Q: The target is an HTH luxR-type domain-containing protein from Flavobacteriales.

Target sequence: MGLIKDKENVIKQKNLERDKLKQKLNVAFDEVISLAKENDASFLIRFQEVYPKVCEKLLEVNPKLVNTELSLCAMIWLNFSSKNIAQYTHVQPKTVQTKKYRLRKKLDLPEGTNLYVWIKNL

Starting minibinder: GVDIKKVLKLVIKEIKKAMKKAPSPKDVSDEEIIVIALTTFGEYLNNKGANVADIEKYAKILFDEVAKEVVKLRAQ

Structure prediction before any mutation:
């Protein structure tokens, strides 16, 4: 009787541990995605907490990058399309194209370099 | 497409590396597990060019399996 009860308690404890970690993973992921979709001011801060090396590498390339440029890079790194970015940031698709062009210049990317491919290789 | 089995294998490989460096597997915190899993998942998806809707769907499946494996590894 005691050994069966002990095994039942161990199984319950492992299930609770698994469910807690699963919840933490989902909350962290959903939070970053939700903040991006809502164009929330805390998106970049939370992105940097979850993905610390992305912005560090970008600032090594150009330390003058500002938060709006880093946020654009973060959305590209998360693989949001130009259409998604325009929608979430409340601008026209052409505006996103112009921002990407300026970003390429600030990053000093070689002519013909695909921005999405380049960000993937950070 | 996203190969859930492959990305799970990559995530667990990185988690095991962290566990080997720690005094024991239990010393790798939930917060470090989260950073490892999300970073590895993000890098995989970036390389595959997956869209946001697929990313959210696959994340739920992946995180369930990661949580199961971490509990097993901590129990060893």
């Amino acid at each position: 009787m005691g050994l069966i009860k002990d095994k039942e308690n161990v199984i319950k404890q492992k299930n609770l541990e698994r469910d807690k970690l699963k919840q933490k993973l989902n909350v962290a992921f959903d939070e970053v995605i939700s903040l991006a979709k809502e164009n929330d001011a805390s998106f970049l801060i939370r992105f940097q907490e979850v993905y610390p090396k992305v912005c560090e590498k970008l600032l090594e390339v150009n330390p003058k990058l500002v938060n709006t440029e880093l946020s654009l890079c973060a959305m590209i790194w998360l693989n949001f399309s130009s259409k998604n970015i325009a929608q979430y940031t409340h601008v026209q698709p052409k505006t996103v194209q112009t921002k990407k062009y300026r970003l390429r210049k600030k990053l000093d990317l070689p002519e013909g370099t695909n921005l999405y491919v380049w960000i993937k290789n950070l | 497409g996203v190969d859930i089995k492959k990305v799970l294998k990559l995530v667990i490989k990185e988690i095991k590396k962290a566990m080997k460096k720690a005094p024991s597997p239990k010393d790798v915190s939930d917060e470090e597990i989260i950073v490892i899993a999300l970073t590895t998942f993000g890098e995989y998806l970036n390389n595959k060019g997956a869209n946001v809707a697929d990313i959210e769907k696959y994340a739920k499946i992946l995180f369930d399996e990661v949580a199961k494996e971490v509990v097993k590894l901590r129990a060893q």

A: Every structure and outcome here is a computed prediction, not an experimental finding.

Q: Is the binder variant with L38R, F63V and A75E a poorer binder than the starting design?

A: Yes, it is predicted to be poorer. On helix 2, L38 rests against target A28, F29, V50 and Y51, while arginine keeps only F29. On helix 3, V63 retains the phenylalanine's partners and adds target K22, and E75 gains a salt bridge to target K14. A charge in a nonpolar patch, or less bulk at 63, may outweigh those gains.

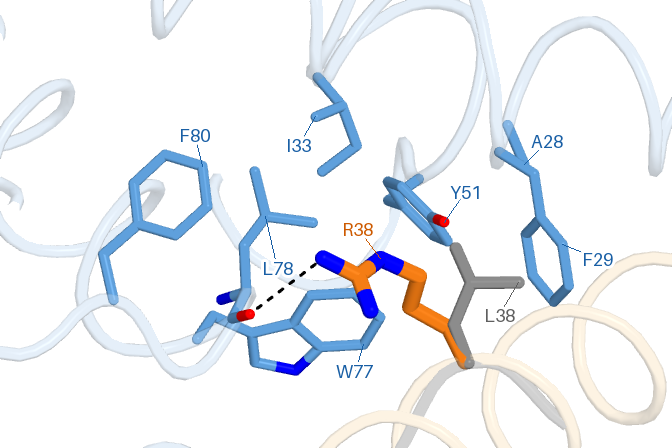
L38R near target A28, F29 and Y51, with the old binder overlaid on the new pose (old side chain gray, new orange, target blue). Only one of the repeated predictions is pictured each time, with dashes for its possible hydrogen bonds; the description keeps to bonds found in a majority of the models.

Q: True or false: the E56F variant binds less tightly than the starting design.

A: True, it is predicted to bind less tightly. E56, on helix 3, touches target F29 and I33 and pairs with target K37. Phenylalanine touches target F29 and D30 but cannot form that salt bridge, which probably explains the loss.

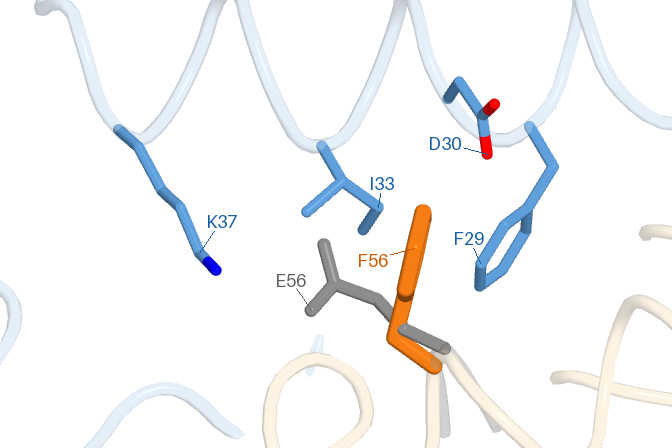
E56F with target F29, D30, I33 and K37.

Q: Is complex formation favoured or disfavoured by I33F with A37F?

A: Strongly disfavoured, in the prediction. On helix 2, I33 sits against target L21 and A37 grazes target L25. The variant cannot be placed reliably, so its contacts are unknown, though the rings may be too bulky here.

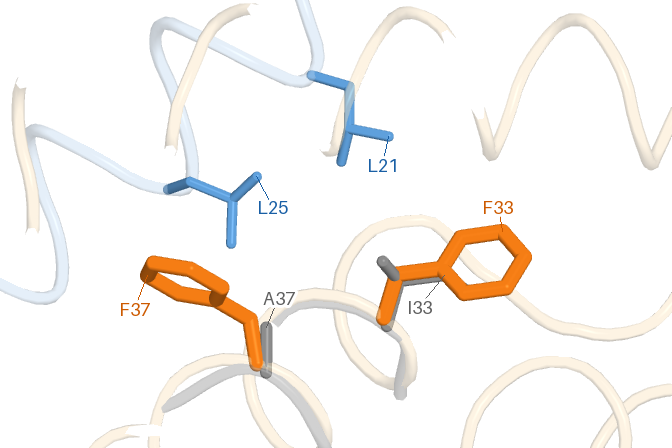
I33F and A37F near target L21 and L25, with the variant overlaid on the earlier pose.

Q: Do L45M and A75W do anything to binding at all?

A: Yes, they strengthen predicted binding, and this variant becomes the current lead. Binder position 45 only brushes target N79 either way. Near the end of helix 3, alanine hardly reaches target K14, whereas tryptophan covers target V10, Q13 and K14 and hydrogen-bonds to E17. That suggests a reason, but neither mutation is tested alone.

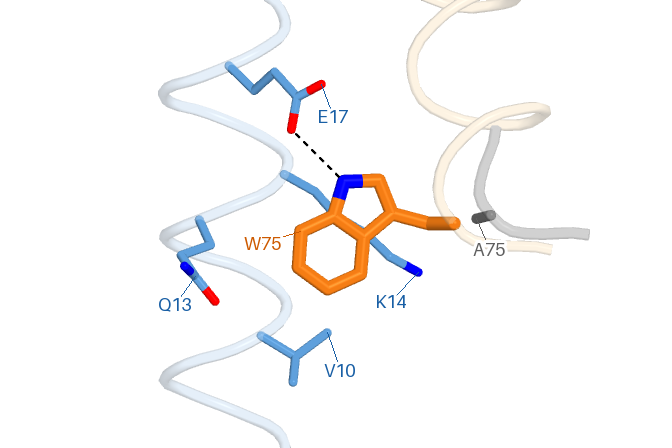
A75W with target V10, Q13, K14 and E17.

Q: Rate E43F with F63M against the current lead: helps, hurts, or neutral?

A: It hurts predicted binding. On helix 2, E43 skims target W77, while F43 meets target N79. F63 spans target L25, N26 and F29, but methionine keeps only L25, and binder E56 also loses target F29. Poorer cover of that aromatic ring may be the cost.

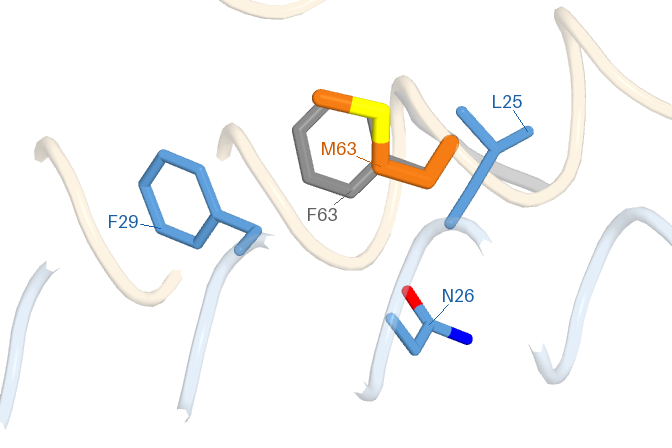
F63M near target L25, N26 and F29, with the old binder overlaid on the new pose.

Q: Is the K68R variant a poorer binder than the current lead?

A: No, it is predicted to be equivalent, and is not kept. Both side chains lie against target R18 from helix 3. Arginine puts its positive charge close to R18, but lysine is positive too, so the chemistry changes little.

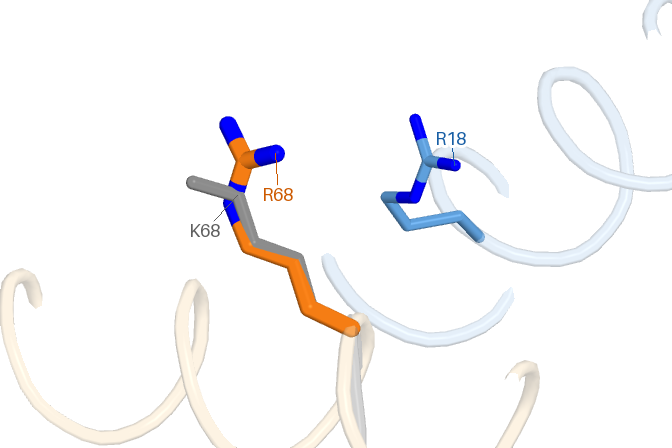
K68R beside target R18.

Q: True or false: the variant with I34K, T39L and N46Q binds less tightly.

A: True, as modelled. Along helix 2, K34 still touches target K24 and L25, L39 reaches target W77, and Q46 hydrogen-bonds to the backbone of target Y116 in place of W77. Binder D30 loses its salt bridge to target K24, and packing on target A28 and F29 thins. A new lysine beside K24 may contribute.

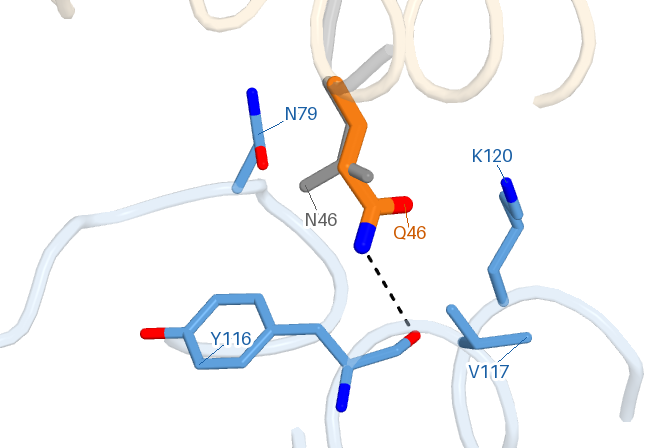
N46Q near target N79, Y116 and K120, with the old binder overlaid on the new pose.

Q: Is complex formation favoured or disfavoured by D30E with A37Y?

A: The prediction strongly disfavours it. Binder E30, on helix 2, keeps the salt bridge to target K24 and adds one to K20, while Y37 presses on target L25. Elsewhere, binder L38, A50 and V66 lose their contacts with target A28, N79 and L25, respectively. Both variants with a ring at 37 fare badly, suggesting crowding, though neither isolates it.

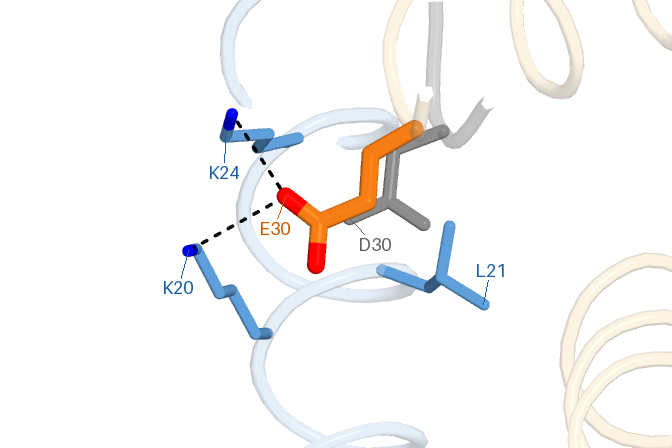
D30E with target K20, L21 and K24.

Q: Do A50I, V52K and F63L change binding at all?

A: Yes, they greatly weaken predicted binding. Binder loop position 50 loses its backbone hydrogen bond to target N79. K52 still touches target F80 but brings a like charge near target K37, and L63 keeps target L25 while losing N26 and F29. Any of these could matter.

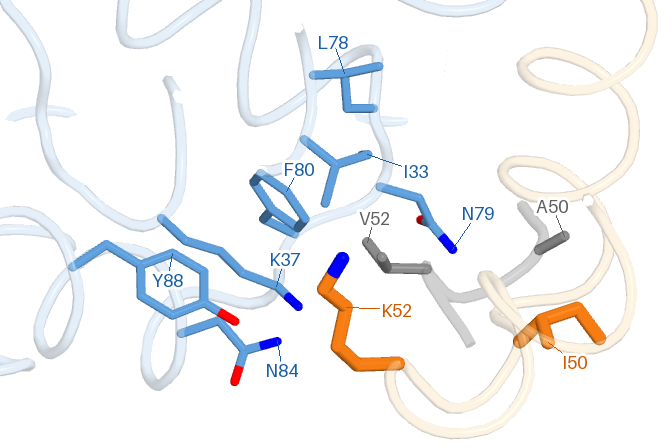
V52K and A50I near target K37, N79 and F80.

Q: Rate E31D, A50V and W75A together: helps, hurts, or neutral?

A: Neutral in the prediction, so the current lead stays. Binder position 31 loses its salt bridge to target K24, and A75 gives up the tryptophan's broad contact. V50 preserves the backbone hydrogen bond to target N79, and binder M45 gains one. That may compensate, or W75 may matter less than its contacts suggest.

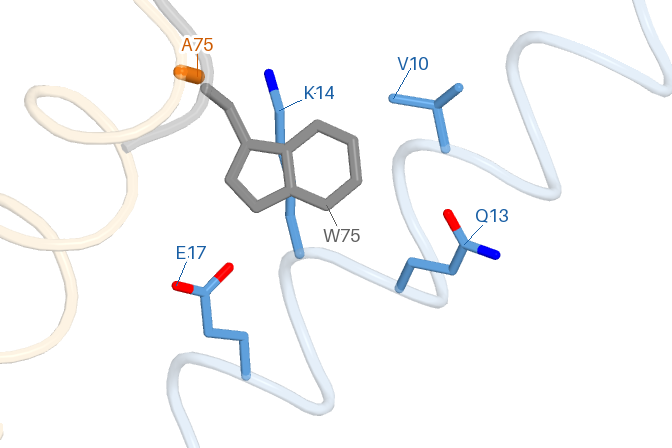
W75A with target V10, Q13, K14 and E17.

Q: Is the A59L variant a poorer binder?

A: Yes, it is modelled as poorer. Either residue touches target F29 from helix 3, but with leucine, binder E56 loses its own contact with that ring. The space seems to suit a small side chain.

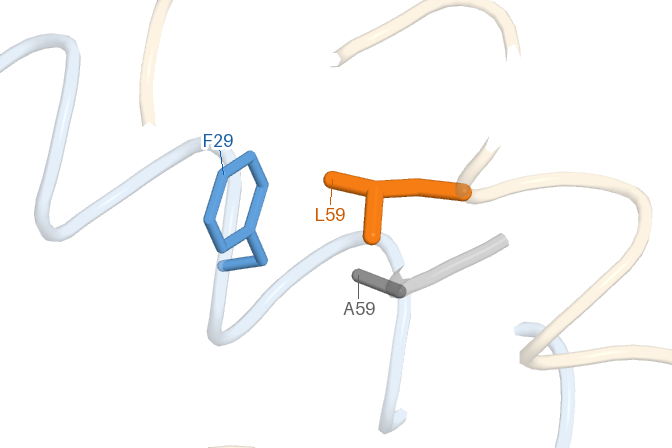
A59L beside target F29.

Q: True or false: the variant with L38N, K60R and D64S binds less tightly.

A: False; it is predicted to bind more tightly and becomes the current lead. On helix 3, K60 scarcely reaches target N26, whereas R60 hydrogen-bonds to it and forms a salt bridge with target D30. N38 leaves target A28 and F29 and sits against V50 and Y51. S64 gives up a salt bridge to target K22, as does binder E31 to target K24. Arginine's polar contacts may outweigh those losses, but the credit cannot be divided.

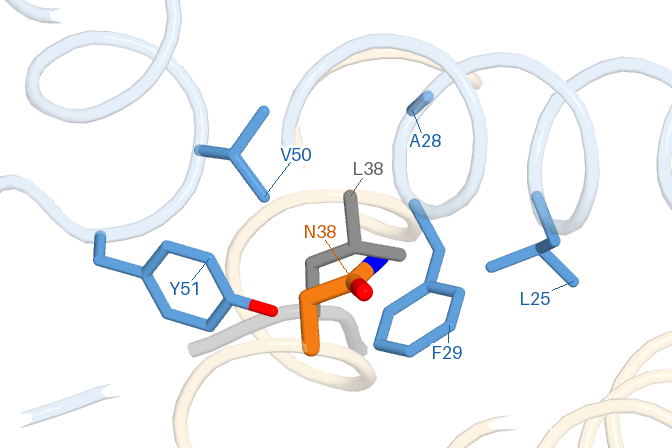
L38N near target A28, F29, V50 and Y51.

Q: Is complex formation favoured or disfavoured by D30L in the binder?

A: Strongly disfavoured, as computed. Aspartate lies against target L21 and K24 and pairs with the lysine's charge. Leucine only skims these and target E17, so the lost salt bridge and packing are the likely cause.

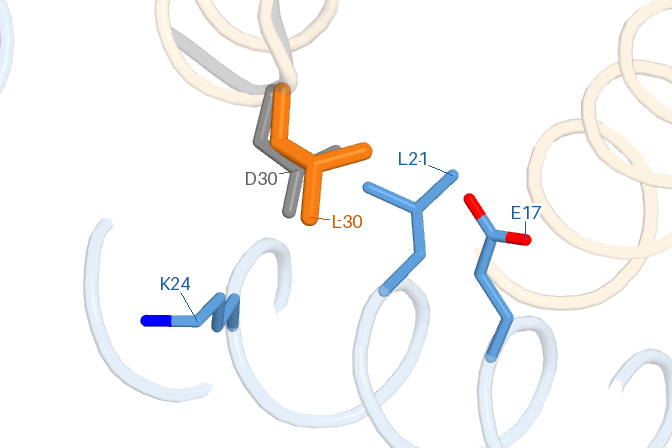
D30L near target E17, L21 and K24, with the old binder overlaid on the new pose.

Q: Do E56N, A67E and V70L do anything to binding?

A: Yes, predicted binding is far weaker. In the current lead, E56 pairs with target K37, A67 nestles among target R18, L21 and K22, and V70 meets L21. No dependable arrangement emerges for the variant, so a lost charge pair and crowding around L21 are only possibilities.

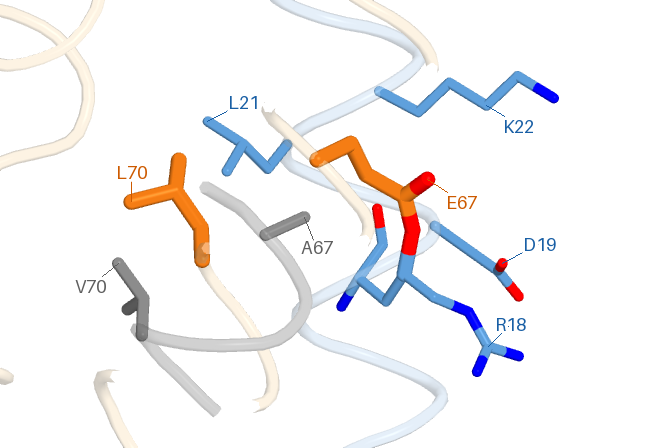
A67E and V70L with target R18, D19, L21 and K22.

Q: Rate N46L: helps, hurts, or neutral?

A: Neutral for predicted binding, and it is not kept. Leucine cannot make asparagine's hydrogen bond to the backbone of target W77, but it lies against target W77, N79 and K120. Packing apparently makes up the difference.

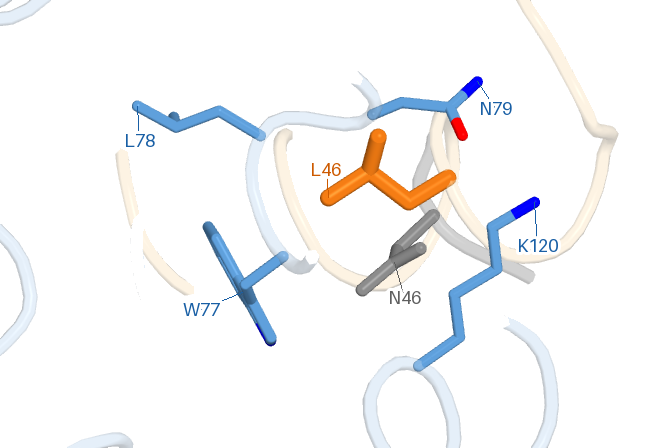
N46L with target W77, L78, N79 and K120.

Q: Is the variant with N38Q, N51S and R60K a poorer binder?

A: Yes, it is expected to be poorer. Q38 adds contact with target A28 and F29, and binder loop position 51 still just grazes target N79. K60 loses arginine's bonds to target N26 and D30, and binder F63 slips off N26. This fits a useful role for R60 without proving it.

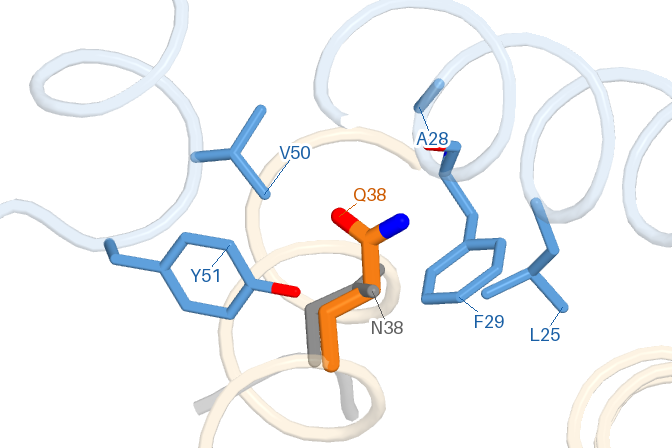
N38Q near target A28, F29, V50 and Y51.

Q: True or false: the variant with N47H, V66M and R74D binds less tightly.

A: True, it is predicted to bind far less tightly. Binder position 47 has little contact to lose, and M66 still meets target L25. On helix 3, D74 replaces a salt bridge to target E17 with a like charge, a plausible penalty. Binder N46 and W75 also lose their hydrogen bonds to target W77 and E17.

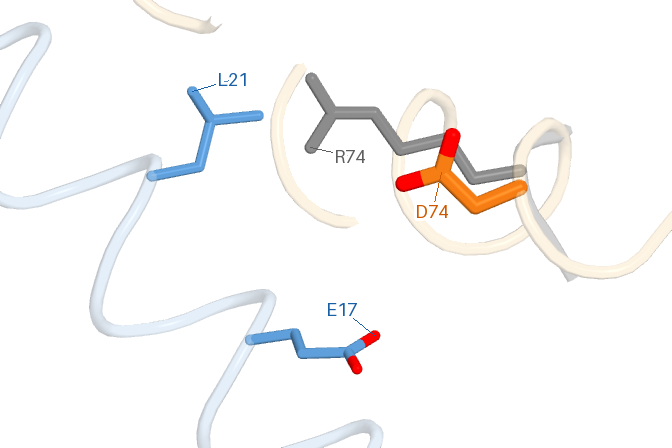
R74D with target E17 and L21.

Q: Is complex formation favoured or disfavoured by N38H, E56R and W75A?

A: Strongly disfavoured, as modelled. H38 gains a hydrogen bond to the backbone of target L25, but R56 sets a positive charge beside target K37, and A75 loses the tryptophan's contacts. Binder hydrogen bonds to target W77 and N26 also disappear. Since W75A occurs in a neutral variant too, the charge reversal is a likelier suspect, though it is not isolated.

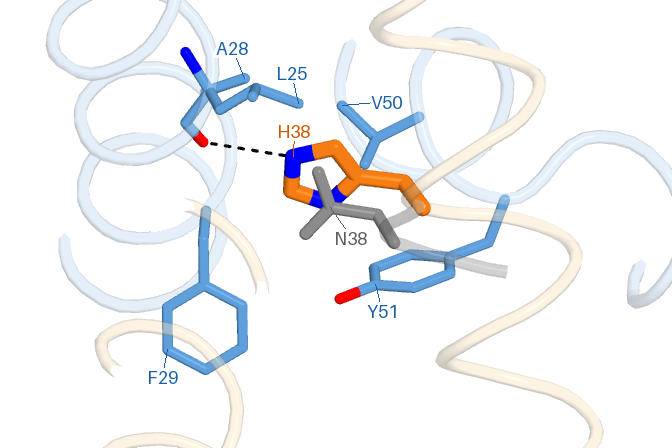
N38H near target L25, A28, F29 and V50.

Q: Does G42Q do anything to binding at all?

A: Yes, it greatly strengthens predicted binding, and this variant becomes the current lead. On helix 2, glycine hardly reaches target W77. Glutamine lies against target W77 and L78 and hydrogen-bonds to the W77 backbone, while binder V35 gains contact with target V50. The side chain probably fills an empty space and supplies a polar partner there.

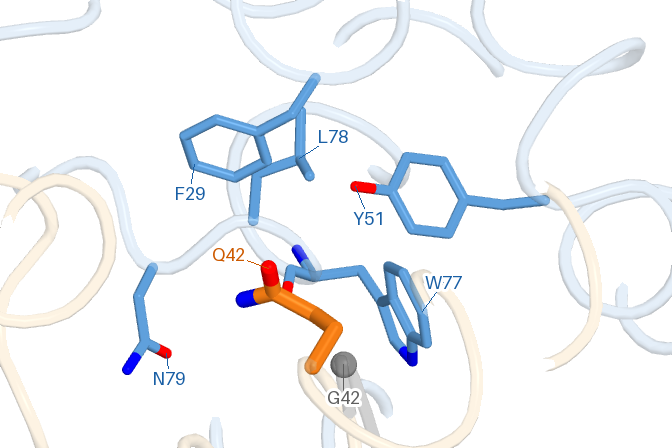
G42Q near target Y51, W77, L78 and N79.

Q: Which design is best overall?

A: The one carrying L38N, G42Q, L45M, K60R, D64S and A75W. It is predicted to bind far better than the start, with a confidently modelled interface.

Final sequence: GVDIKKVLKLVIKEIKKAMKKAPSPKDVSDEEIIVIANTTFQEYMNNKGANVADIEKYARILFSEVAKEVVKLRWQ

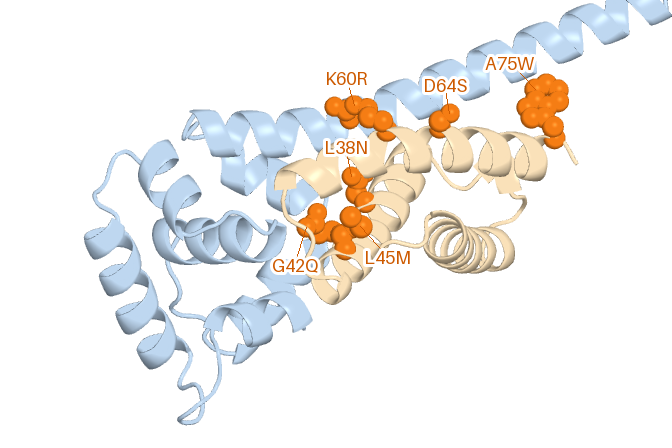
The whole final complex, with the target pale blue, the binder pale orange and the side chains that differ from the start as orange spheres.

Q: What does this target want from a binder?

A: The predictions favour nonpolar cover over target L21, L25 and F29, supplied by binder I33, I34, I55, A59, F63, V66, A67 and V70. Alanine suits 59 better than leucine. Combined mutations also suggest keeping 37 and 67 small and 63 aromatic.

Around that core, they favour complementary charges: binder D30 with target K24, binder E56 with target K37 and, less directly shown, binder R60 with target D30 and binder R74 with target E17. The clearest single gain is glutamine at binder 42, reaching target W77 and L78. There is more freedom at binder 46, which takes asparagine or leucine, and at 68, which takes lysine or arginine. Binder W75 makes broad contact but may be dispensable.

The predictions argue against replacing the acids at binder 30 and 56 with nonpolar residues, placing like charges beside target E17 or K37, and adding bulk where the helices already sit close.